Client: Which surface of human Tax1-binding protein 3 does this antibody Fv cover?

The target: SYIPGQPVTAVVQRVEIHKLRQGENLILGFSIGGGIDQDPSQNPFSEDKTDKGIYVTRVSEGGPAEIAGLQIGDKIMQVNGWDMTMVTHDQARKRLTKRSEEVVRLLVTRQSLQKAVQQSMLS

The starting heavy (HC) and light (LC) chains: VH: QVQLVQSGAEVKKPGASVKVSCKGSGYSFEDFKIHWVRQAPGQRLEWIGEIDPEDGTAKYNQKFKGRVTLTVDISASTAYMELSSLRSEDTAVYYCARLVAPWGIDIWGQGTLVTVSS VL: DVVMTQSPLSLPVTPGEPASISCRSSQSLVKGGVSLYLNWYLQKPGQSPQLLIYGISDRVSGVPDRFSGSGSGTDFTLKISRVEAEDVGVYYCMQDVQLPFTFGQGTKVEIK

Modelled complex:
């Protein structure tokens, strides 16, 4: 798509997370922020401070999400075909943590490589 | 093998109702929505609605709202579509489908011909 | 509702020749900065639809590389570089950016 005055920065990633069995628990290895019931200005990763989407806030080192390629700041667009762009925080959490699912398929958007490098301050 | 198997063809009179079943196998049935799509003879595919098998929440194409009801029986891994107040223009092949674009893992049932005639 | 319009509606082809099918949407299929919500289905005679291309350009596993999809915004194209007899059927584009999901009229591809 094209938005005048802004570069096209979103890159779609398909992330397939195979949950890790740890005792009786299935572990994803990431945390989320956002939701339509949350203050969108608190999203440090979005240029659009009205964006009420679900975004990744933490990815555990060595965990299933990291292995699958999920990155901090990714915006979650869908989970296994369920739209995540207009959901509450709790709705998103419940969708992600269904106990019957050992595999969670995410459609996420990510800033382009060029922009992500600039924003990381090239540490 | 992942598949969706539908109930057999139905012949109905105008004003009646029809209930089509769709049994899923080879995958975790409650993890994916079931969509319903119909195709009248010689016509394009038309989306009817979708249902979340876990909690039974359904969304419908407004064209069919009030006449279509989607339900699931999780224990049987089976979804149902019921269409009431049938008219001749409801004659079509009705499909259930697991639509998971953009992941490319769509599965369609074999279709159920519903014929509405006097 | 998003209206999907295909052209041509009938496409007789000579085996070995290329084919091209256009699909246009009545509004942009971009959601959240992402152009991905355009899919192509093939319905062979007497069969259920089968997904051929998803996300505009990604082939389903097992689909030959003679099939390619392209486009963005409101204009999309499916190309078959060399049509074979097994490619006959009706091709539908479909948008899944918003409910209700909607399909094009279909393009009937047949061998002449």
């Amino acid at each position: 798509s094209y938005i005048p005055g802004q570069p096209v920065t979103a890159v779609v990633q398909r992330v397939e997370i195979h949950k890790l069995r740890q005792g009786e628990n299935l572990i994803l290895g990431f945390s989320i922020g956002g939701g339509i019931d949350q203050d969108p200005s608190q999203n440090p990763f979005s240029e659009d401070k009205t964006d009420k989407g679900i975004y990744v806030t933490r990815v555990s080192e060595g965990g299933p999400a990291e292995i699958a390629g999920l990155q901090i700041g990714d915006k979650i667009m869908q989970v296994n075909g369920w739209d995540m762009t207009m959901v509450t925080h709790d709705q998103a959490r419940k969708r992600l943590t269904k106990r019957s699912e050992e595999v969670v398929r995410l459609l996420v958007t990510r800033q382009s490589l060029q922009k992500a490098v600039q924003q990381s301050m090239l540490s | 093998q992942v598949q969706l198997v539908q109930s057999g063809a139905e012949v109905k009179k105008p004003g009646a109702s029809v209930k089509v079943s769709c049994k899923g196998s080879g995958y975790s049935f409650e993890d994916f929505k079931i969509h319903w799509v119909r195709q009248a003879p010689g016509q394009r595919l038309e989306w009817i609605g979708e249902i979340d098998p876990e909690d039974g929440t359904a969304k419908y194409n407004q064209k069919f709202k009030g006449r279509v009801t989607l339900t699931v029986d999780i224990s049987a891994s089976t979804a149902y579509m019921e269409l009431s107040s049938l008219r001749s223009e409801d004659t079509a092949v009705y499909y259930c489908a697991r639509l998971v674009a953009p992941w490319g893992i769509d599965i369609w049932g074999q279709g159920t011909l519903v014929t509405v005639s006097s | 509702d998003v209206v999907m319009t295909q052209s041509p509606l009938s496409l007789p082809v000579t085996p070995g020749e290329p084919a091209s099918i256009s699909c246009r949407s009545s509004q942009s299929l971009v959601k959240g900065g992402v152009s991905l919500y355009l899919n192509w289905y093939l319905q062979k005679p007497g069969q259920s639809p089968q997904l051929l291309i998803y996300g505009i350009s990604d082939r389903v596993s097992g689909v030959p590389d003679r099939f390619s999809g392209s486009g963005s915004g409101t204009d999309f194209t499916l190309k078959i570089s060399r049509v074979e007899a097994e490619d006959v059927g009706v091709y539908y584009c479909m948008q899944d950016v918003q409910l209700p999901f909607t399909f094009g009229q279909g393009t009937k591809v047949e061998i002449k």

Consultant: It covers strands bearing target Val12, Arg14 and Leu107, plus loops around Trp82 and Lys98. Every structure and effect on binding here is computed, not measured. Numbering is sequential along each chain, and binder residues are marked HC or LC.

Client: What comes of tyrosine in place of LC Lys31 and leucine in place of LC Gly33?

Consultant: The pair is expected to reduce affinity greatly. In CDR-L1, the lysine forms a salt bridge with target Asp83, while the glycine grazes Ala10. The mutant has no reliable pose, perhaps from losing that bridge or the glycine's flexibility.

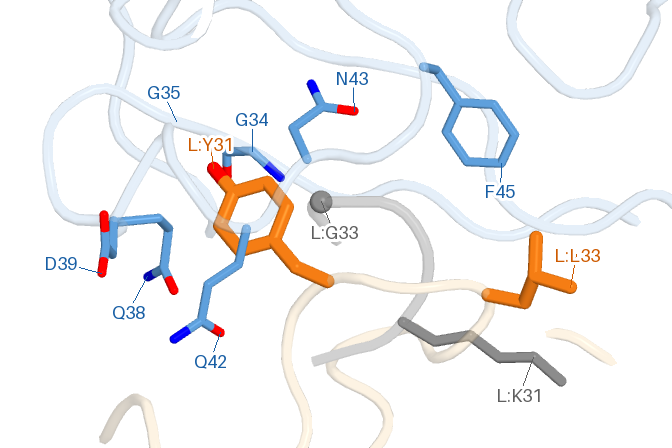
LC Tyr31 and Leu33 (orange) and the old residues (gray), with target residues (blue) including Gln38, Asp39 and Phe45. These views use one predicted model apiece and draw its polar contacts as dashes; the text follows the consensus of the predictions, so the two can differ.

Client: And alanine in place of HC Glu54, with glutamate in place of HC Pro102?

Consultant: That is a far poorer predicted binder. HC Glu54 originally pairs with target Lys98, and the CDR-H3 proline rests on target Leu107. Placement now becomes uncertain; removing a salt bridge or putting charge beside a leucine could each be responsible.

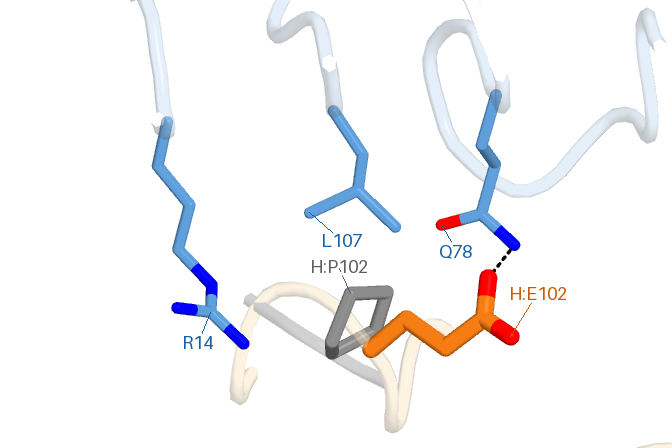
Glutamate at HC 102, with target Arg14, Gln78 and Leu107.

Client: Leucine in place of HC Val100 and alanine in place of LC Tyr37?

Consultant: Far inferior by the score. The valine only brushes target Asn80 and Gly81, and the tyrosine Met77 and Leu107. Such faint contacts don't explain why the mutant cannot be placed reliably.

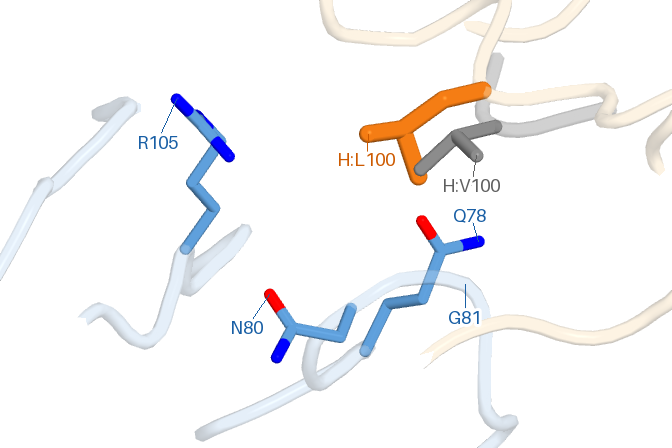
Leucine at HC 100, with target Gln78, Asn80, Gly81 and Arg105.

Client: What about glutamate in place of HC Trp103 and leucine in place of LC Ser35?

Consultant: They are expected to reduce affinity sharply, leaving no trustworthy pose. The tryptophan spans target Arg14, Val15, Glu16, Arg105 and Leu106, whereas the serine hardly reaches Ser1. Losing the broad ring seems the likelier cause, though neither mutation is isolated.

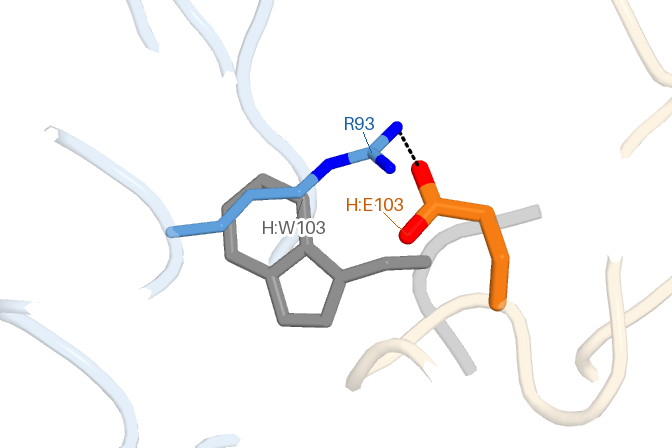
Glutamate at HC 103, with target Arg93.

Client: Proline in place of LC Ser35, alone?

Consultant: Predicted affinity is essentially unchanged, so the start remains the running best. A glancing contact with target Ser1 gives way to one with Val12. Elsewhere, HC Ser28 gains hydrogen bonds and HC Asp52 loses one, so gains and losses may cancel.

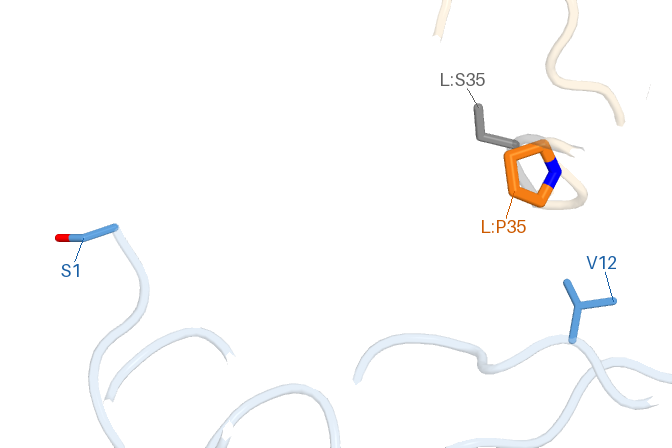
Proline at LC 35, with target Ser1 and Val12.

Client: Serine in place of HC Asp31, plus phenylalanine in place of HC Ala101?

Consultant: This round gives a poorer predicted binder. Serine keeps the hydrogen bond to target Ser100 and removes a like charge near Glu101. Neither residue at HC 101 makes steady contact, but other binder residues lose packing on target Val12, Leu106 and Thr109. Perhaps the ring displaces its neighbours.

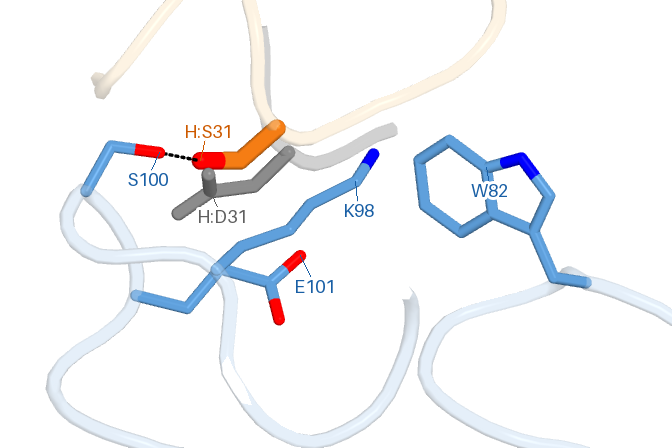
Serine at HC 31, with target Trp82, Lys98, Ser100 and Glu101.

Client: Methionine in place of both HC Phe32 and HC Lys33?

Consultant: The result is inferior by the score. The original CDR-H1 residues lie against target Asn80 and Trp82 respectively. Flexible methionines may not reproduce that fit, but their positions are too uncertain to tell.

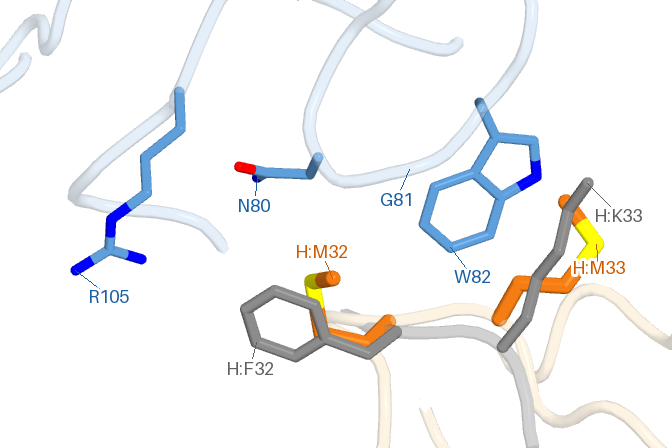
Methionines at HC 32 and 33, with target Asn80, Gly81 and Trp82.

Client: How does glutamine in place of LC Asp58 fare?

Consultant: It is expected to enhance affinity, and becomes the running best. The CDR-L2 aspartate forms a salt bridge with target Arg14, which glutamine merely skims. The contacts don't explain the gain, but that bridge appears dispensable.

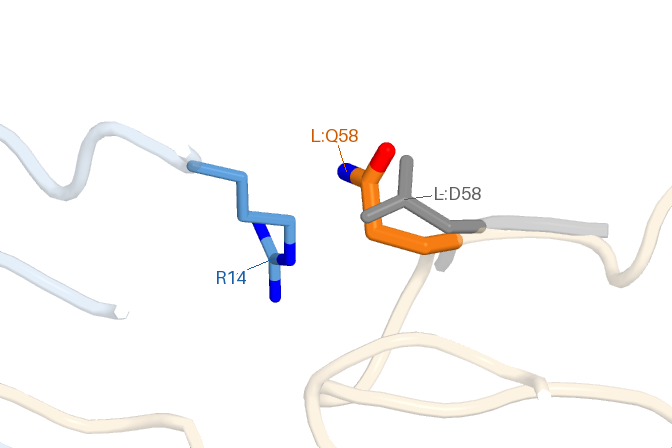
Glutamine at LC 58, with target Arg14.

Client: Tryptophan in place of LC Tyr54?

Consultant: A poorer predicted binder than the running best. This framework position goes from grazing target Arg14 to pressing against Arg14 and Leu107. However, the pose shifts and HC hydrogen bonds to target Lys98 and Trp82 disappear, which may outweigh the added packing.

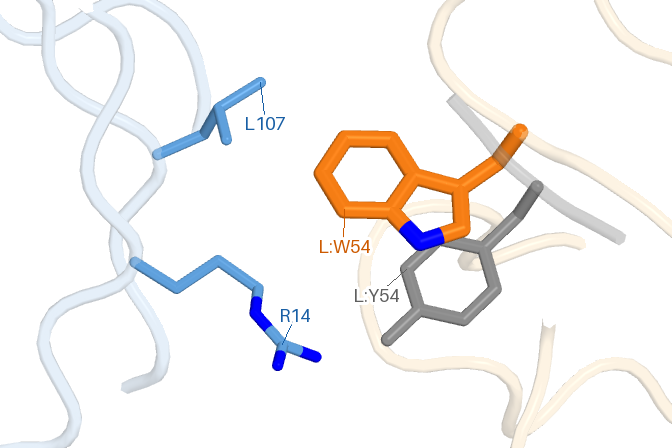
Tryptophan at LC 54, with target Arg14 and Leu107.

Client: Isoleucine in place of both HC Val100 and HC Ala101?

Consultant: That is superior by the score, and both carry forward. HC Ile100 nestles against target Asn80, which valine scarcely reaches, while HC 101 still has no steady partner. HC Pro102 and HC Ile105 gain packing on target Gln78 and Arg105, suggesting the pair seats CDR-H3 more snugly.

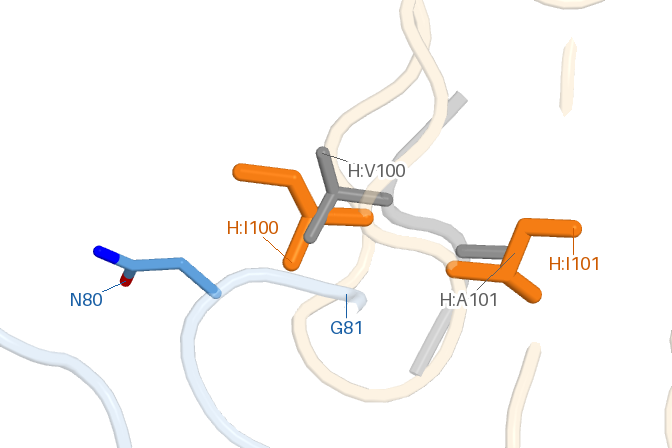
Isoleucines at HC 100 and 101, with target Asn80 and Gly81.

Client: Then serine in place of HC Ile100?

Consultant: This mutation is expected to reduce affinity greatly. A pose with isoleucine against target Asn80 gives way to no dependable pose at all. The position probably needs nonpolar bulk, to meet the target or support the loop.

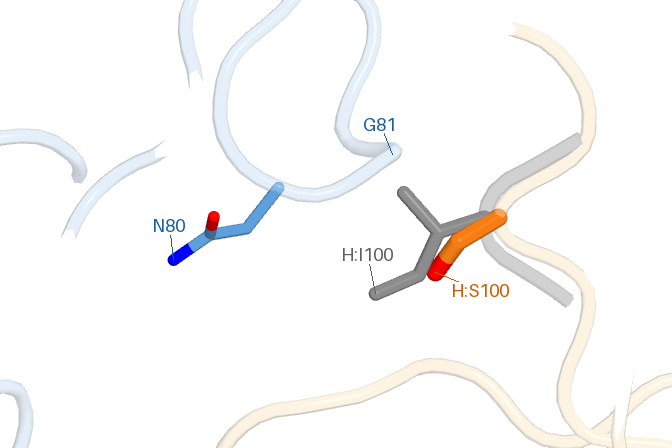
Serine at HC 100, with target Asn80 and Gly81.

Client: Alanine in place of HC Pro102, with lysine in place of LC Gly32?

Consultant: This is a better predicted binder and the new running best. Alanine loses contact with target Gln78 but keeps the backbone hydrogen bond to Arg14 and the packing on Leu107. Where glycine makes only passing contacts, lysine bridges to target Asp51 and lies along Met77 and Thr85, plausibly using both its charge and its long stem. HC Trp103 also gains a hydrogen bond to the backbone of target Leu106. The credit cannot be divided.

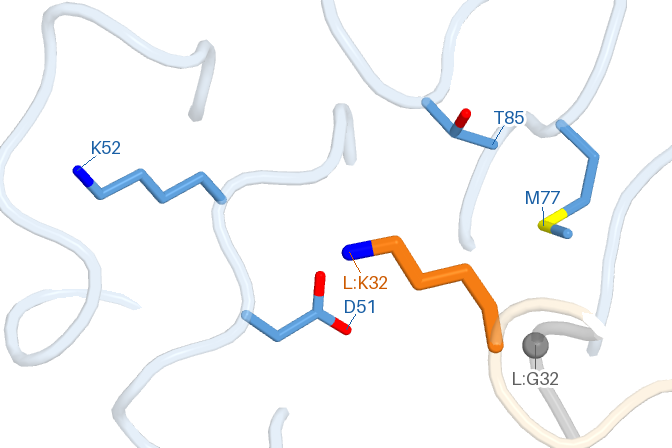
Lysine at LC 32, with target Asp51, Lys52, Met77 and Thr85.

Client: Methionine in place of HC Asp52, with serine in place of HC Ile100?

Consultant: Far inferior by the score, with no convincing pose. The CDR-H2 aspartate pairs with target Arg95 and Lys98, as neutral methionine cannot. Yet the serine is very damaging alone, so methionine's own cost is unknown.

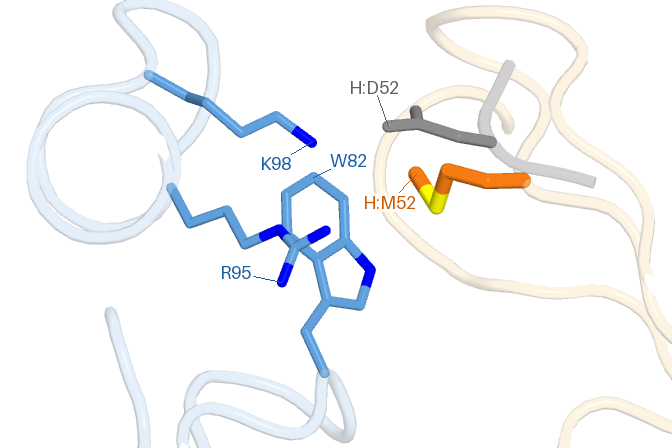
Methionine at HC 52, with target Trp82, Arg95 and Lys98.

Client: Methionine in place of HC Lys33, and tryptophan in place of HC Ala102?

Consultant: They make a much poorer predicted binder. Methionine still meets target Trp82 but lacks lysine's hydrogen bond to the Gly81 backbone. Tryptophan adds contact with target Gln78, while HC Trp103 loses its hold on target Leu106, and HC Ile105 on Arg105. Crowding, the missing bond or both may be to blame.

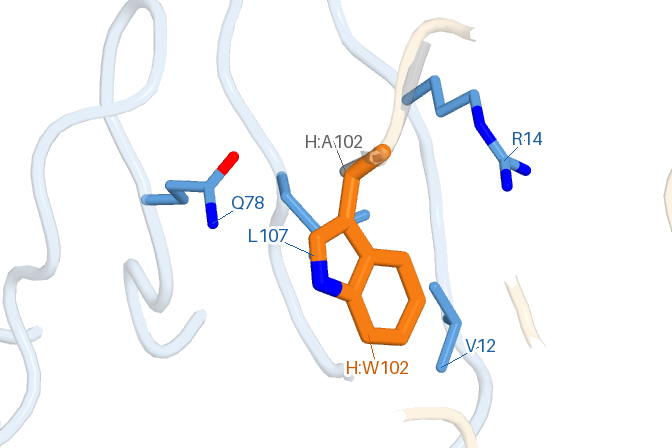
Tryptophan at HC 102, with target Val12, Arg14, Gln78 and Leu107.

Client: Which design is best overall?

Consultant: The one from round twelve, carrying HC Ile100, Ile101 and Ala102 with LC Lys32 and Gln58. It is a far better predicted binder than the start, with moderate confidence in its interface.

Its sequence: VH: QVQLVQSGAEVKKPGASVKVSCKGSGYSFEDFKIHWVRQAPGQRLEWIGEIDPEDGTAKYNQKFKGRVTLTVDISASTAYMELSSLRSEDTAVYYCARLIIAWGIDIWGQGTLVTVSS VL: DVVMTQSPLSLPVTPGEPASISCRSSQSLVKKGVSLYLNWYLQKPGQSPQLLIYGISQRVSGVPDRFSGSGSGTDFTLKISRVEAEDVGVYYCMQDVQLPFTFGQGTKVEIK

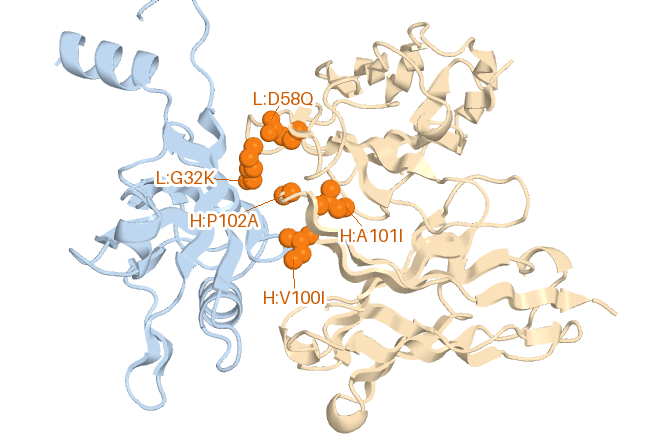
The final complex, with the target pale blue, the binder pale orange and changed side chains as orange spheres.

Client: So what does this target want from a binder?

Consultant: On the strands, the predictions favor nonpolar cover: tryptophan at HC 103, a compact residue at HC 102 against target Leu107, and LC Val34 and Leu36 over target Val12. Beside target Asn80, they favor isoleucine at HC 100.

Around that patch, the preferred design matches charges: lysines at LC 31 and 32 for target Asp83 and Asp51, and acids at HC 52 and 54 for the target's Arg95 and Lys98 patch. It also keeps HC Phe32 and Lys33 by target Asn80 and Trp82. Much of this rests on contacts and paired mutations, and at LC 58 neutral glutamine outscores a salt bridge.

The predictions argue against serine at HC 100, tryptophan at LC 54 and, less certainly, glutamate at HC 102 or 103 and large rings at HC 101 or 102. Added bulk is worth little when it loosens contacts elsewhere.